Substitutions in a nanobody against competence protein ComEA

The target was competence protein ComEA from an Oceanospirillaceae bacterium.

Target sequence: MKFIPFISALCLSLMLSWSPLSFGAGESINLNTANAQEIAEALSGVGPVKALAIIALRDELGGFTDINQLLKVKGIGVSTIQRIGEQIVLE

Starting nanobody, numbered sequentially along the chain: QVQLQESGGGLVQAGGSLRLSCAASGSIPRINIMGWYRQAPGKEREFVAGITRGTTTVYADSVKGRFTISRDNAKNTVYLQMNSLKPEDTAVYYCAVINLLITPETFDIEIEYTYWGQGTQVTVSS

This is the structural model for those sequences.
């Protein structure tokens, strides 16, 4: 019976060793809370001016509810959404 | 029409500091980004830093941690505090106002206009 706590701790350690690549959305960004620097650094094809424009859009909308709202920024097209969409969380 | 006047450039030794100012006047767009660009001889103009009216900032990687952008919305003035200056920071620094045109019914955003100052020279000696 005394081995059960030890085995559980070992299994938990192994799960943590595998977690960073398998379970996390490791490069996810919440567009409703991220700052412009984070957006510019995280989202491929989104430069500093576009990141600031995304923040301006967020402010005018009162938050994002749909990733396709990014299409409202000229210079962000469907191919950009397809490239970055799995990184994005909207809360 | 927006008019921009930079000031604060000059000659400084490496490791030194300068503060640039840019006062905007005229019909400044309600939704805008103010920022700084720079151009070294023989190179393309490059982004340095930008700031929204709500004081959200973005920096080029080459200046992060050394430069700080700020703005005074009441004075329509943007500042660039440049610390730990390096010879590679030598350039003409341009103030910019970037107009974001928002279509009311669709919320489409277009970067309609970028207004530029005349530039101020920053020279960092080794």
């Amino acid at each position: 019976m005394k081995f059960i706590p030890f085995i559980s701790a070992l299994c938990l350690s192994l799960m943590l060793s595998w977690s960073p690549l398998s379970f996390g959305a490791g490069e996810s960004i919440n567009l409703n809370t991220a700052n412009a620097q984070e957006i510019a650094e995280a989202l491929s094809g989104v430069g500093p001016v576009k990141a600031l424009a995304i923040i301006a859009l967020r402010d005018e909308l009162g938050g994002f509810t749909d990733i396709n709202q990014l299409l409202k920024v000229k210079g962000i097209g469907v191919s950009t959404i397809q490239r970055i969409g799995e990184q994005i969380v909207l809360e | 029409q927006v008019q921009l006047q930079e000031s604060g450039g000059g000659l400084v030794q490496a490791g030194g500091s300068l503060r640039l100012s840019c006062a905007a006047s005229g019909s400044i767009p309600r939704i805008n980004i103010m920022g700084w660009y720079r151009q070294a001889p023989g190179k393309e103009r490059e982004f340095v830093a930008g700031i929204t009216r709500g004081t959200t900032t973005v920096y080029a990687d080459s200046v992060k941690g050394r430069f700080t952008i700020s703005r005074d919305n009441a004075k329509n003035t943007v500042y660039l505090q440049m610390n730990s200056l390096k010879p590679e920071d030598t350039a003409v620094y341009y103030c910019a106002v970037i107009n974001l045109l928002i279509t009311p019914e669709t919320f489409d955003i277009e970067i309609e206009y970028t207004y530029w100052g005349q530039g101020t020279q920053v020279t960092v000696s080794s």

All structures and binding effects here are computed predictions, and none should be taken as an experimental finding.

1. The first candidate changed the binder's glycine 50 to tyrosine, valine 58 to serine and threonine 106 to glutamine, and predicted binding went down. In CDR2, Gly50 had grazed the target's Leu52, and Val58 had rested against the target's Ala36, Gln37, Pro48 and Leu52. In CDR3, the backbone of Thr106 had hydrogen-bonded to target Lys72. The candidate could not be placed reliably on the target, so no single cause could be traced.

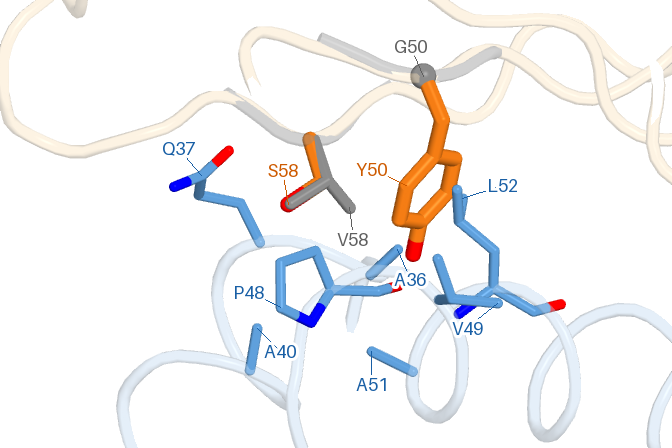
Valine 58 to serine and glycine 50 to tyrosine, overlaid on the earlier pose near target Gln37, Pro48 and Leu52, with old side chains gray, new ones orange and target residues blue. Dashes in these pictures mark polar contacts in a single prediction; the discussion ignores those that don't recur across predictions.

2. With the binder's threonine 52 changed to aspartate, predicted affinity was greatly improved. This CDR2 threonine had leaned on the target's Leu52, whereas the aspartate found no stable partner. The contacts did not explain the gain, but Asp52 entered the running best.

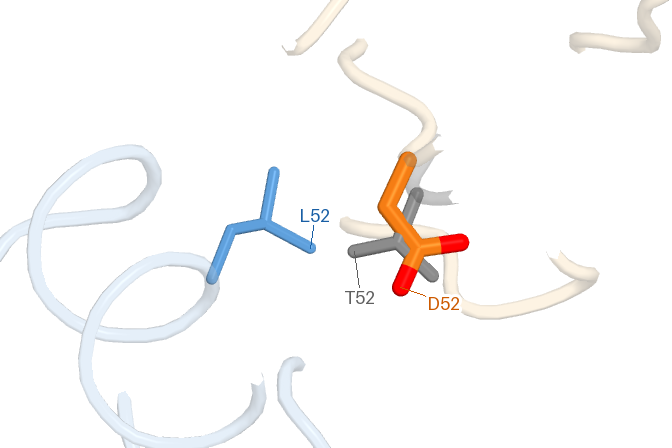
Threonine 52 to aspartate, with target Leu52.

3. Next came the binder's isoleucine 33 to proline, isoleucine 51 to proline, aspartate 108 to proline and tyrosine 113 to tryptophan, and the computed result was a large loss relative to the running best. Ile33 in CDR1 had packed against target Leu52, and Tyr113 in CDR3 against target Val49, while the other two made only glancing contacts. No trustworthy pose emerged. Proline restricts the backbone and lacks an amide hydrogen, so three at once may have distorted the loops.

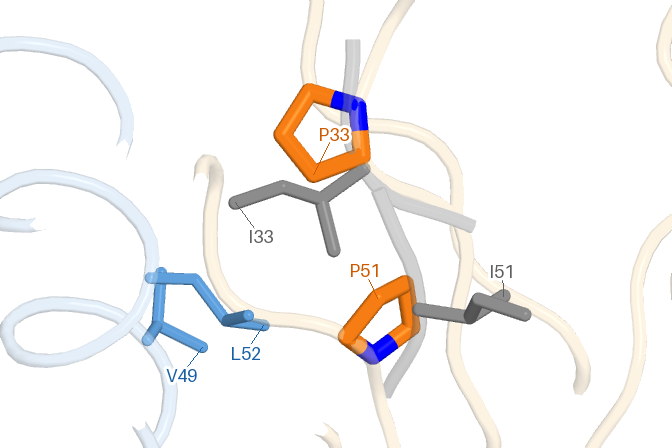
Isoleucine 33 to proline and isoleucine 51 to proline, overlaid on the earlier pose near target Val49 and Leu52.

4. When the binder's isoleucine 33 went to methionine, valine 58 to histidine and isoleucine 111 to arginine, predicted binding fell sharply. Ile111, in CDR3, had lain across the target's Val49, Lys50 and Ala53. The candidate's placement was uncertain. Putting polar groups at two largely hydrophobic contacts was a plausible cause, though the three substitutions could not be separated.

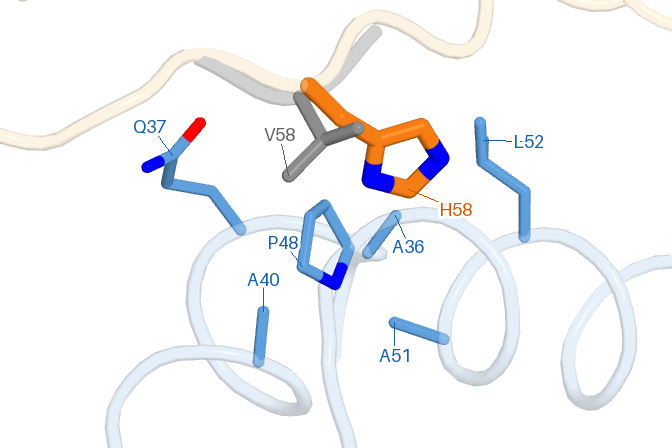
Valine 58 to histidine, overlaid on the earlier pose near target Ala36, Gln37, Pro48 and Leu52.

5. For the binder's isoleucine 109 to glutamate, predicted affinity was compromised. This CDR3 isoleucine had packed against target Ala56 and Leu57, while its backbone hydrogen-bonded to the backbones of target Lys72 and Lys74. Glutamate held none of these contacts, and the binder shifted, gaining some CDR1 contacts but losing the bond from its Thr106 to target Lys72. A charged side chain probably suited this nonpolar spot poorly.

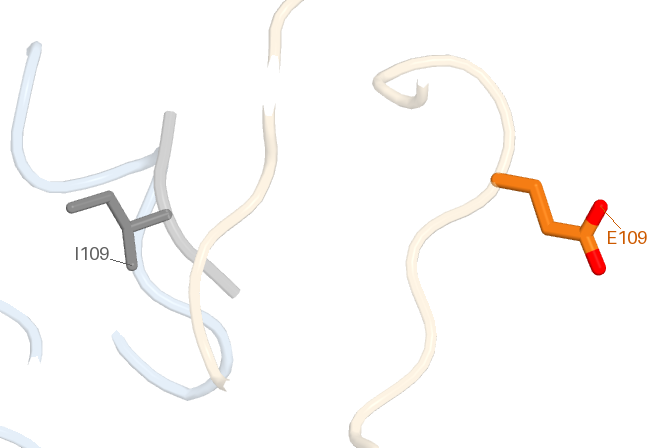
Isoleucine 109 to glutamate, with the old binder overlaid on the new pose.

6. Binding was then modelled for the binder's isoleucine 111 to threonine, and the result was a large loss. The smaller, more polar threonine gave up the contacts with target Val49, Lys50 and Ala53. Again the binder moved, and its Val58 and Tyr59 lost hold of target Gln37. Ile111 thus seemed to help anchor the whole pose.

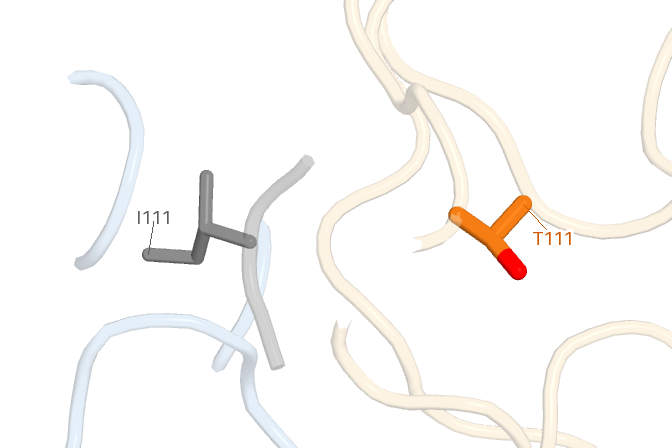
Isoleucine 111 to threonine, with the old binder overlaid on the new pose.

7. With the binder's isoleucine 111 changed to tryptophan, predicted binding dropped steeply. The ring kept the isoleucine's partners and also reached the target's loop residues Val73 and Lys74. Elsewhere, binder Asp52 came near the like-charged target Asp59. Broader contact did not help, which suggested that this site needed a particular shape as well as hydrophobicity.

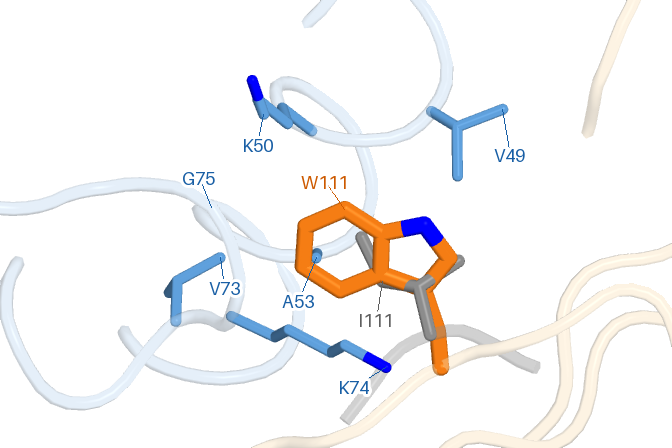
Isoleucine 111 to tryptophan, with target Val49, Lys50, Ala53, Val73 and Lys74.

8. For the binder's threonine 56 to asparagine, predicted affinity was improved. In CDR2, the threonine had touched target Leu52 and Ile55, and the asparagine kept only Ile55. Binder Lys64 also stopped packing against target Gln37. These losses offered no clear reason for a gain, but Asn56 was carried forward.

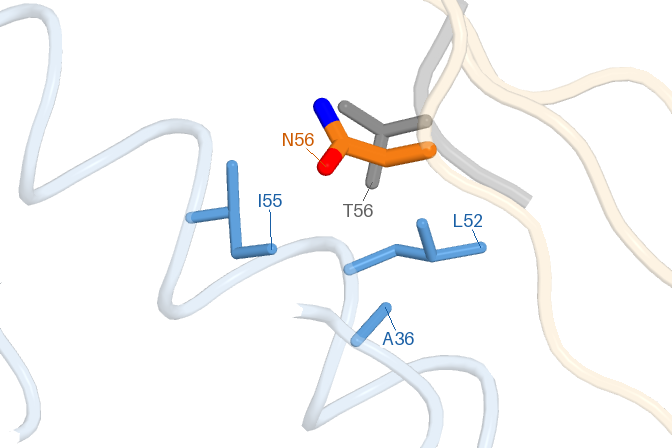
Threonine 56 to asparagine, with target Ala36, Leu52 and Ile55.

9. This candidate combined the binder's glycine 54 to lysine, phenylalanine 107 to leucine, aspartate 108 to isoleucine and tyrosine 113 to lysine, and the computed result was a gain over the running best. Lys54 gave CDR2 a new salt bridge to target Asp59, and binder Asp52 settled against target Leu52. Leu107 only skimmed the target, where phenylalanine had packed against its Glu60 and Leu61. Binder position 108 still brushed target Lys72, and position 113 stayed free. The salt bridge was an appealing explanation, but it was never tested alone. All four substitutions were kept.

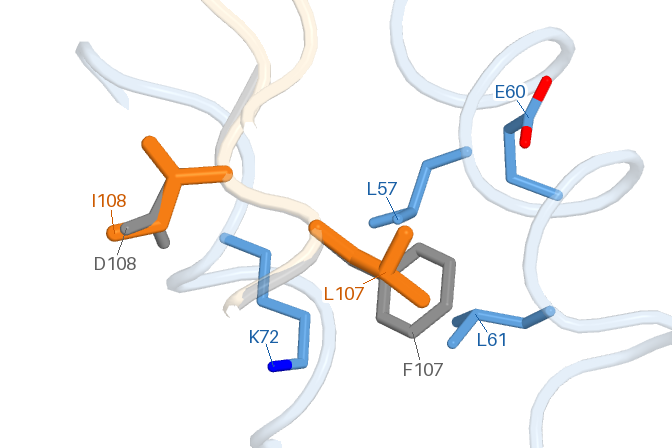
Phenylalanine 107 to leucine and aspartate 108 to isoleucine, with target Leu57, Glu60, Leu61 and Lys72.

10. When the binder's arginine 30 became alanine, predicted binding stayed about level. The arginine had formed a salt bridge from CDR1 to target Glu60, and alanine made no lasting contact. The bridge apparently contributed little, perhaps because water competes well for exposed charges. The running best retained Arg30.

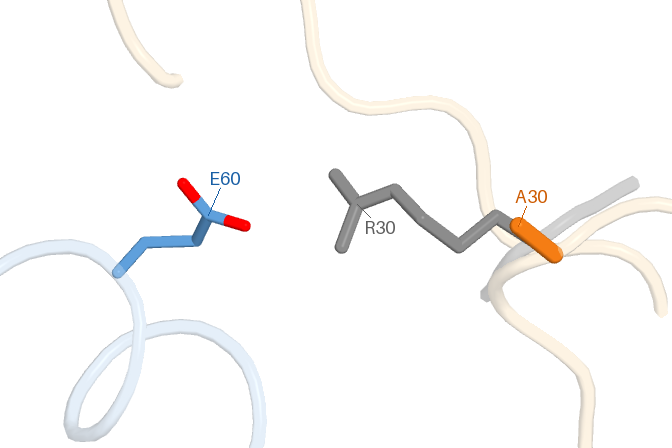
Arginine 30 to alanine, with target Glu60.

11. With the binder's threonine 106 changed to valine, predicted affinity was compromised. The backbone hydrogen bond to target Lys72 survived, and binder Leu107 even gained packing against target Leu57 and Glu60. The contacts left the loss unexplained. Valine has nearly threonine's shape without its hydroxyl, so that group may have supported the loop or its hydration.

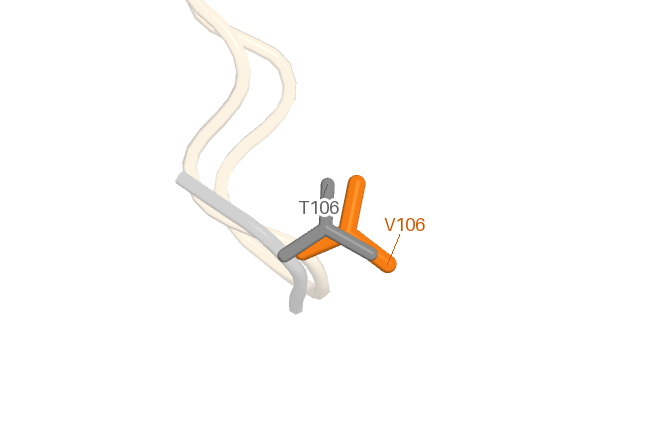
Threonine 106 to valine in the binder.

12. The binder's valine 58 to histidine was examined by itself, and the predicted result was a large loss. Histidine hydrogen-bonded to target Gln37 and to the backbone of target Ala36, but gave up valine's contact with target Leu52. Binder Asp52 also left that leucine and approached the like charge of target Asp59. The new hydrogen bonds apparently could not repay the loss of compact hydrophobic packing.

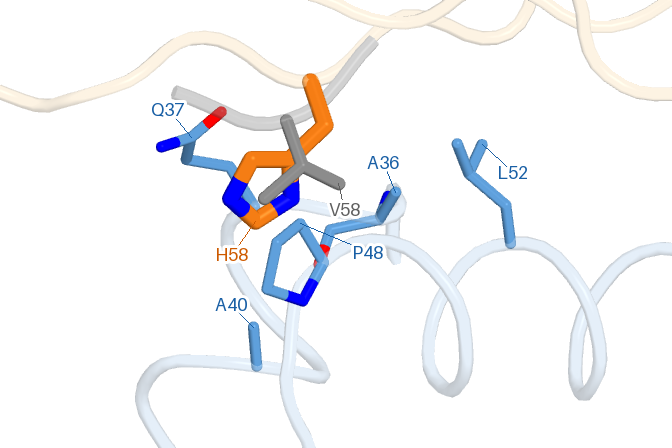
Valine 58 to histidine, with target Ala36, Gln37, Pro48 and Leu52.

13. On changing the binder's threonine 55 to arginine, predicted binding hardly moved. Neither side chain engaged the target steadily, so this CDR2 position probably faced solvent, where an added charge had little to do. Thr55 stayed.

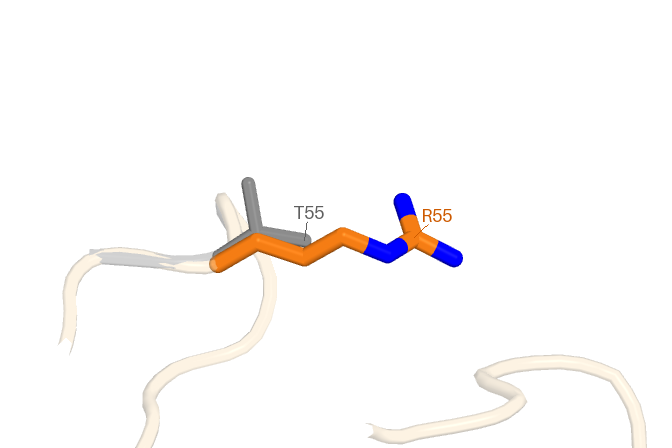
Threonine 55 to arginine in the binder.

14. For the binder's asparagine 56 to threonine, a reversion, predicted affinity was compromised. Asparagine had only lightly touched target Ala36, Leu52 and Ile55. Threonine packed against that leucine, while binder Asp52 lost its contact there. The preference for asparagine had now appeared in both directions, possibly because threonine crowded its CDR2 neighbor.

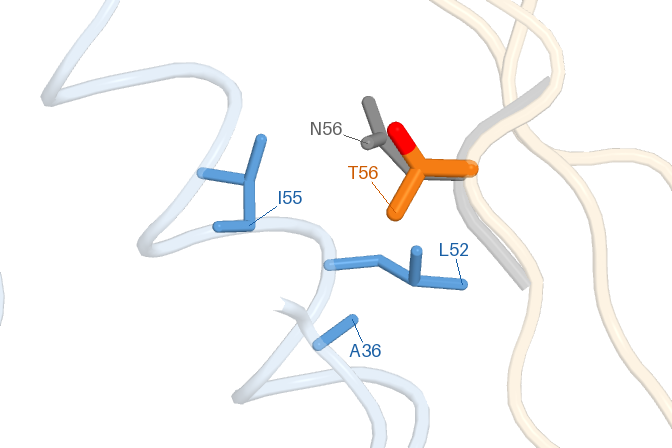
Asparagine 56 to threonine, with target Ala36, Leu52 and Ile55.

15. The next candidate carried the binder's lysine 54 to histidine, leucine 107 to glutamate and isoleucine 111 to tyrosine, and modelled binding showed a large loss relative to the running best. His54 lost the salt bridge to target Asp59, Glu107 remained marginal, and Tyr111 spread over target Val49, Lys50 and Ala53. Binder Glu110 also lost its salt bridge to target Lys74. The result echoed that of tryptophan at position 111, although the broken bridges could equally have mattered.

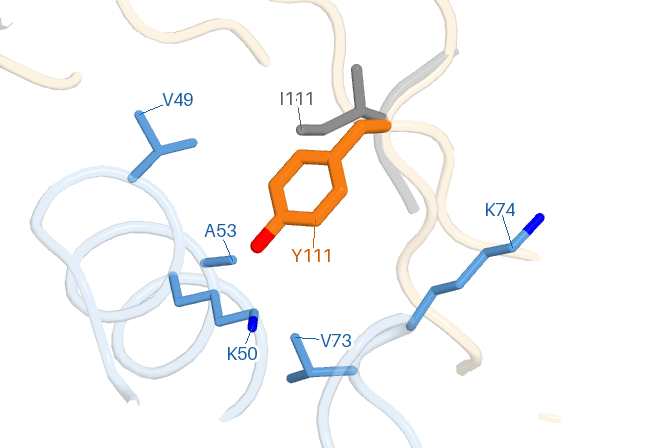
Isoleucine 111 to tyrosine, with target Val49, Lys50, Ala53, Val73 and Lys74.

16. With the binder's isoleucine 28 changed to leucine, proline 29 to alanine and leucine 101 to lysine, predicted binding went up. None of these positions, two in CDR1 and one in CDR3, held the target before or after. Binder Ile109 did gain packing against target Ala53, so the benefit may have come indirectly through loop shape. All three joined the running best.

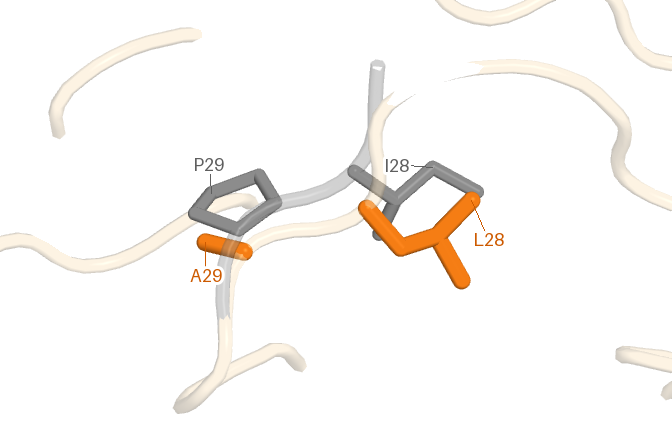
Isoleucine 28 to leucine and proline 29 to alanine in the binder.

17. For the binder's leucine 100 to methionine, isoleucine 108 to glutamine and isoleucine 109 to tryptophan, all in CDR3, predicted affinity was compromised. Met100 loosened the contact with target Ala53, and Gln108 reached target Lys74. Trp109 kept its backbone hydrogen bonds but traded the target's Ala53 and Val73 for its Ala56, Leu57 and Glu60. Weaker packing around that Ala53 may have been the cost, though no substitution was isolated.

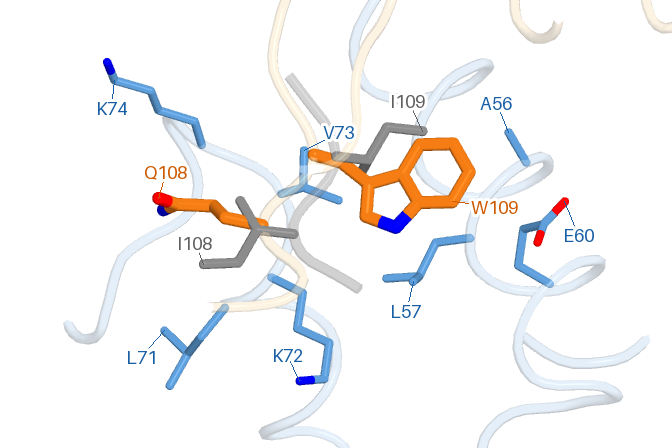
Isoleucine 109 to tryptophan and isoleucine 108 to glutamine, with target Ala56, Leu57, Glu60, Lys72 and Lys74.

18. Binding was modelled for the binder's isoleucine 51 to leucine, and the result was near parity with the running best. Both isomers merely grazed target Leu52 from CDR2, and binder Lys64 lost its packing against target Gln37 at no evident cost. Ile51 was retained.

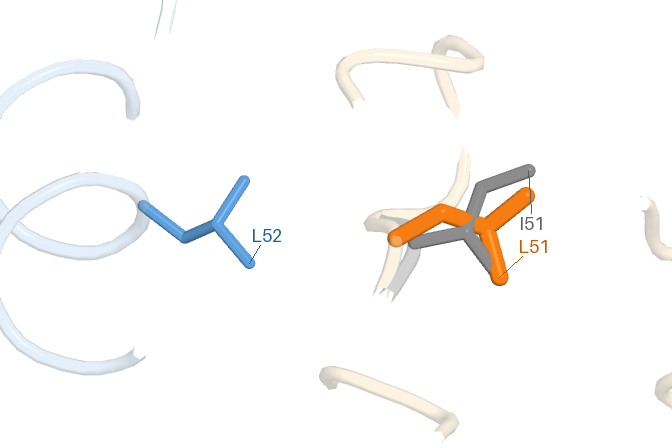
Isoleucine 51 to leucine, with target Leu52.

19. When the binder's aspartate 52 went to glycine, valine 58 to tyrosine, threonine 106 to serine and isoleucine 109 to threonine, predicted binding fell far. Gly52 had little contact with target Leu52, while Tyr58 kept valine's partners and added target Ala40 and Ala51. Ser106 and Thr109 preserved their backbone hydrogen bonds, but Thr109 lost target Ala53. A ring at position 58 and thinner packing elsewhere were both plausible causes.

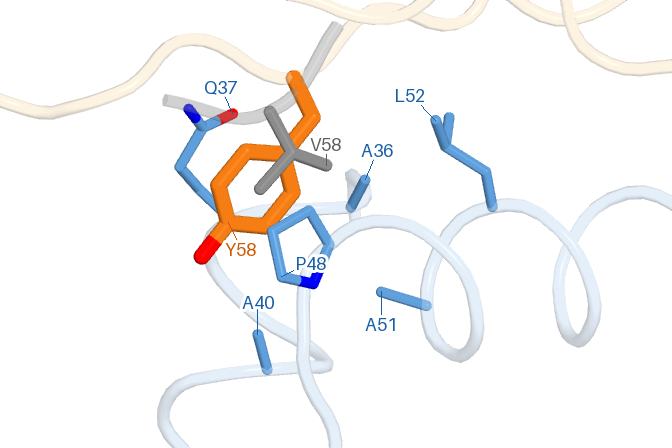
Valine 58 to tyrosine, with target Ala36, Gln37, Ala40, Pro48, Ala51 and Leu52.

The best design overall was candidate 16, which also inherited the substitutions of candidates 2, 8 and 9. It was predicted to bind far better than the starting nanobody, with a confidently modelled interface.

Final sequence: QVQLQESGGGLVQAGGSLRLSCAASGSLARINIMGWYRQAPGKEREFVAGIDRKTNTVYADSVKGRFTISRDNAKNTVYLQMNSLKPEDTAVYYCAVINLKITPETLIIEIEKTYWGQGTQVTVSS

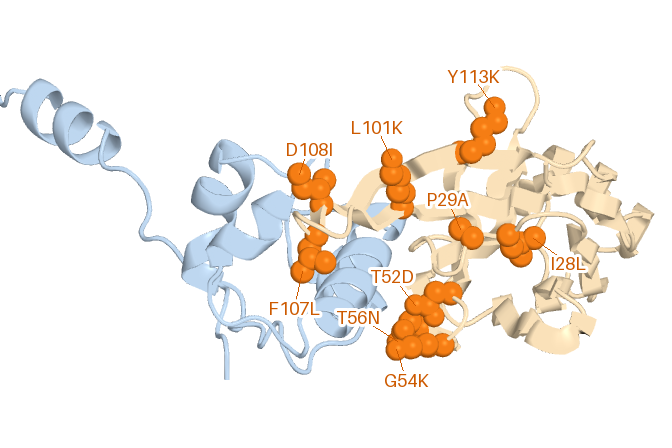
The final complex, with the target pale blue, the binder pale orange and side chains that differ from the start as orange spheres.

The predictions favored compact hydrophobic side chains against this target's helices: binder Val58 against target Ala36, Gln37, Pro48 and Leu52, binder Ile111 against target Val49, and binder Ile109 against target Ala53, with its backbone paired to target Lys72 and Lys74. The binder's Ile33, Phe47, Ile98 and Leu100 completed that packing.

Around this core, the predictions favored the binder's polar Asp52, Asn56 and Thr106, for reasons the contacts did not settle. Salt bridges joined binder Lys54, Lys64 and Glu110 to target Asp59, Glu41 and Lys74 respectively, though their separate worth was untested, and the one from binder Arg30 appeared dispensable.

What the predictions disfavored was a ring or a polar side chain at binder positions 58, 109 and 111, and several prolines at once, with some of that evidence coming only from combined substitutions. Extra contacts repeatedly accompanied weaker predicted binding, so a close fit appeared to matter more than added bulk.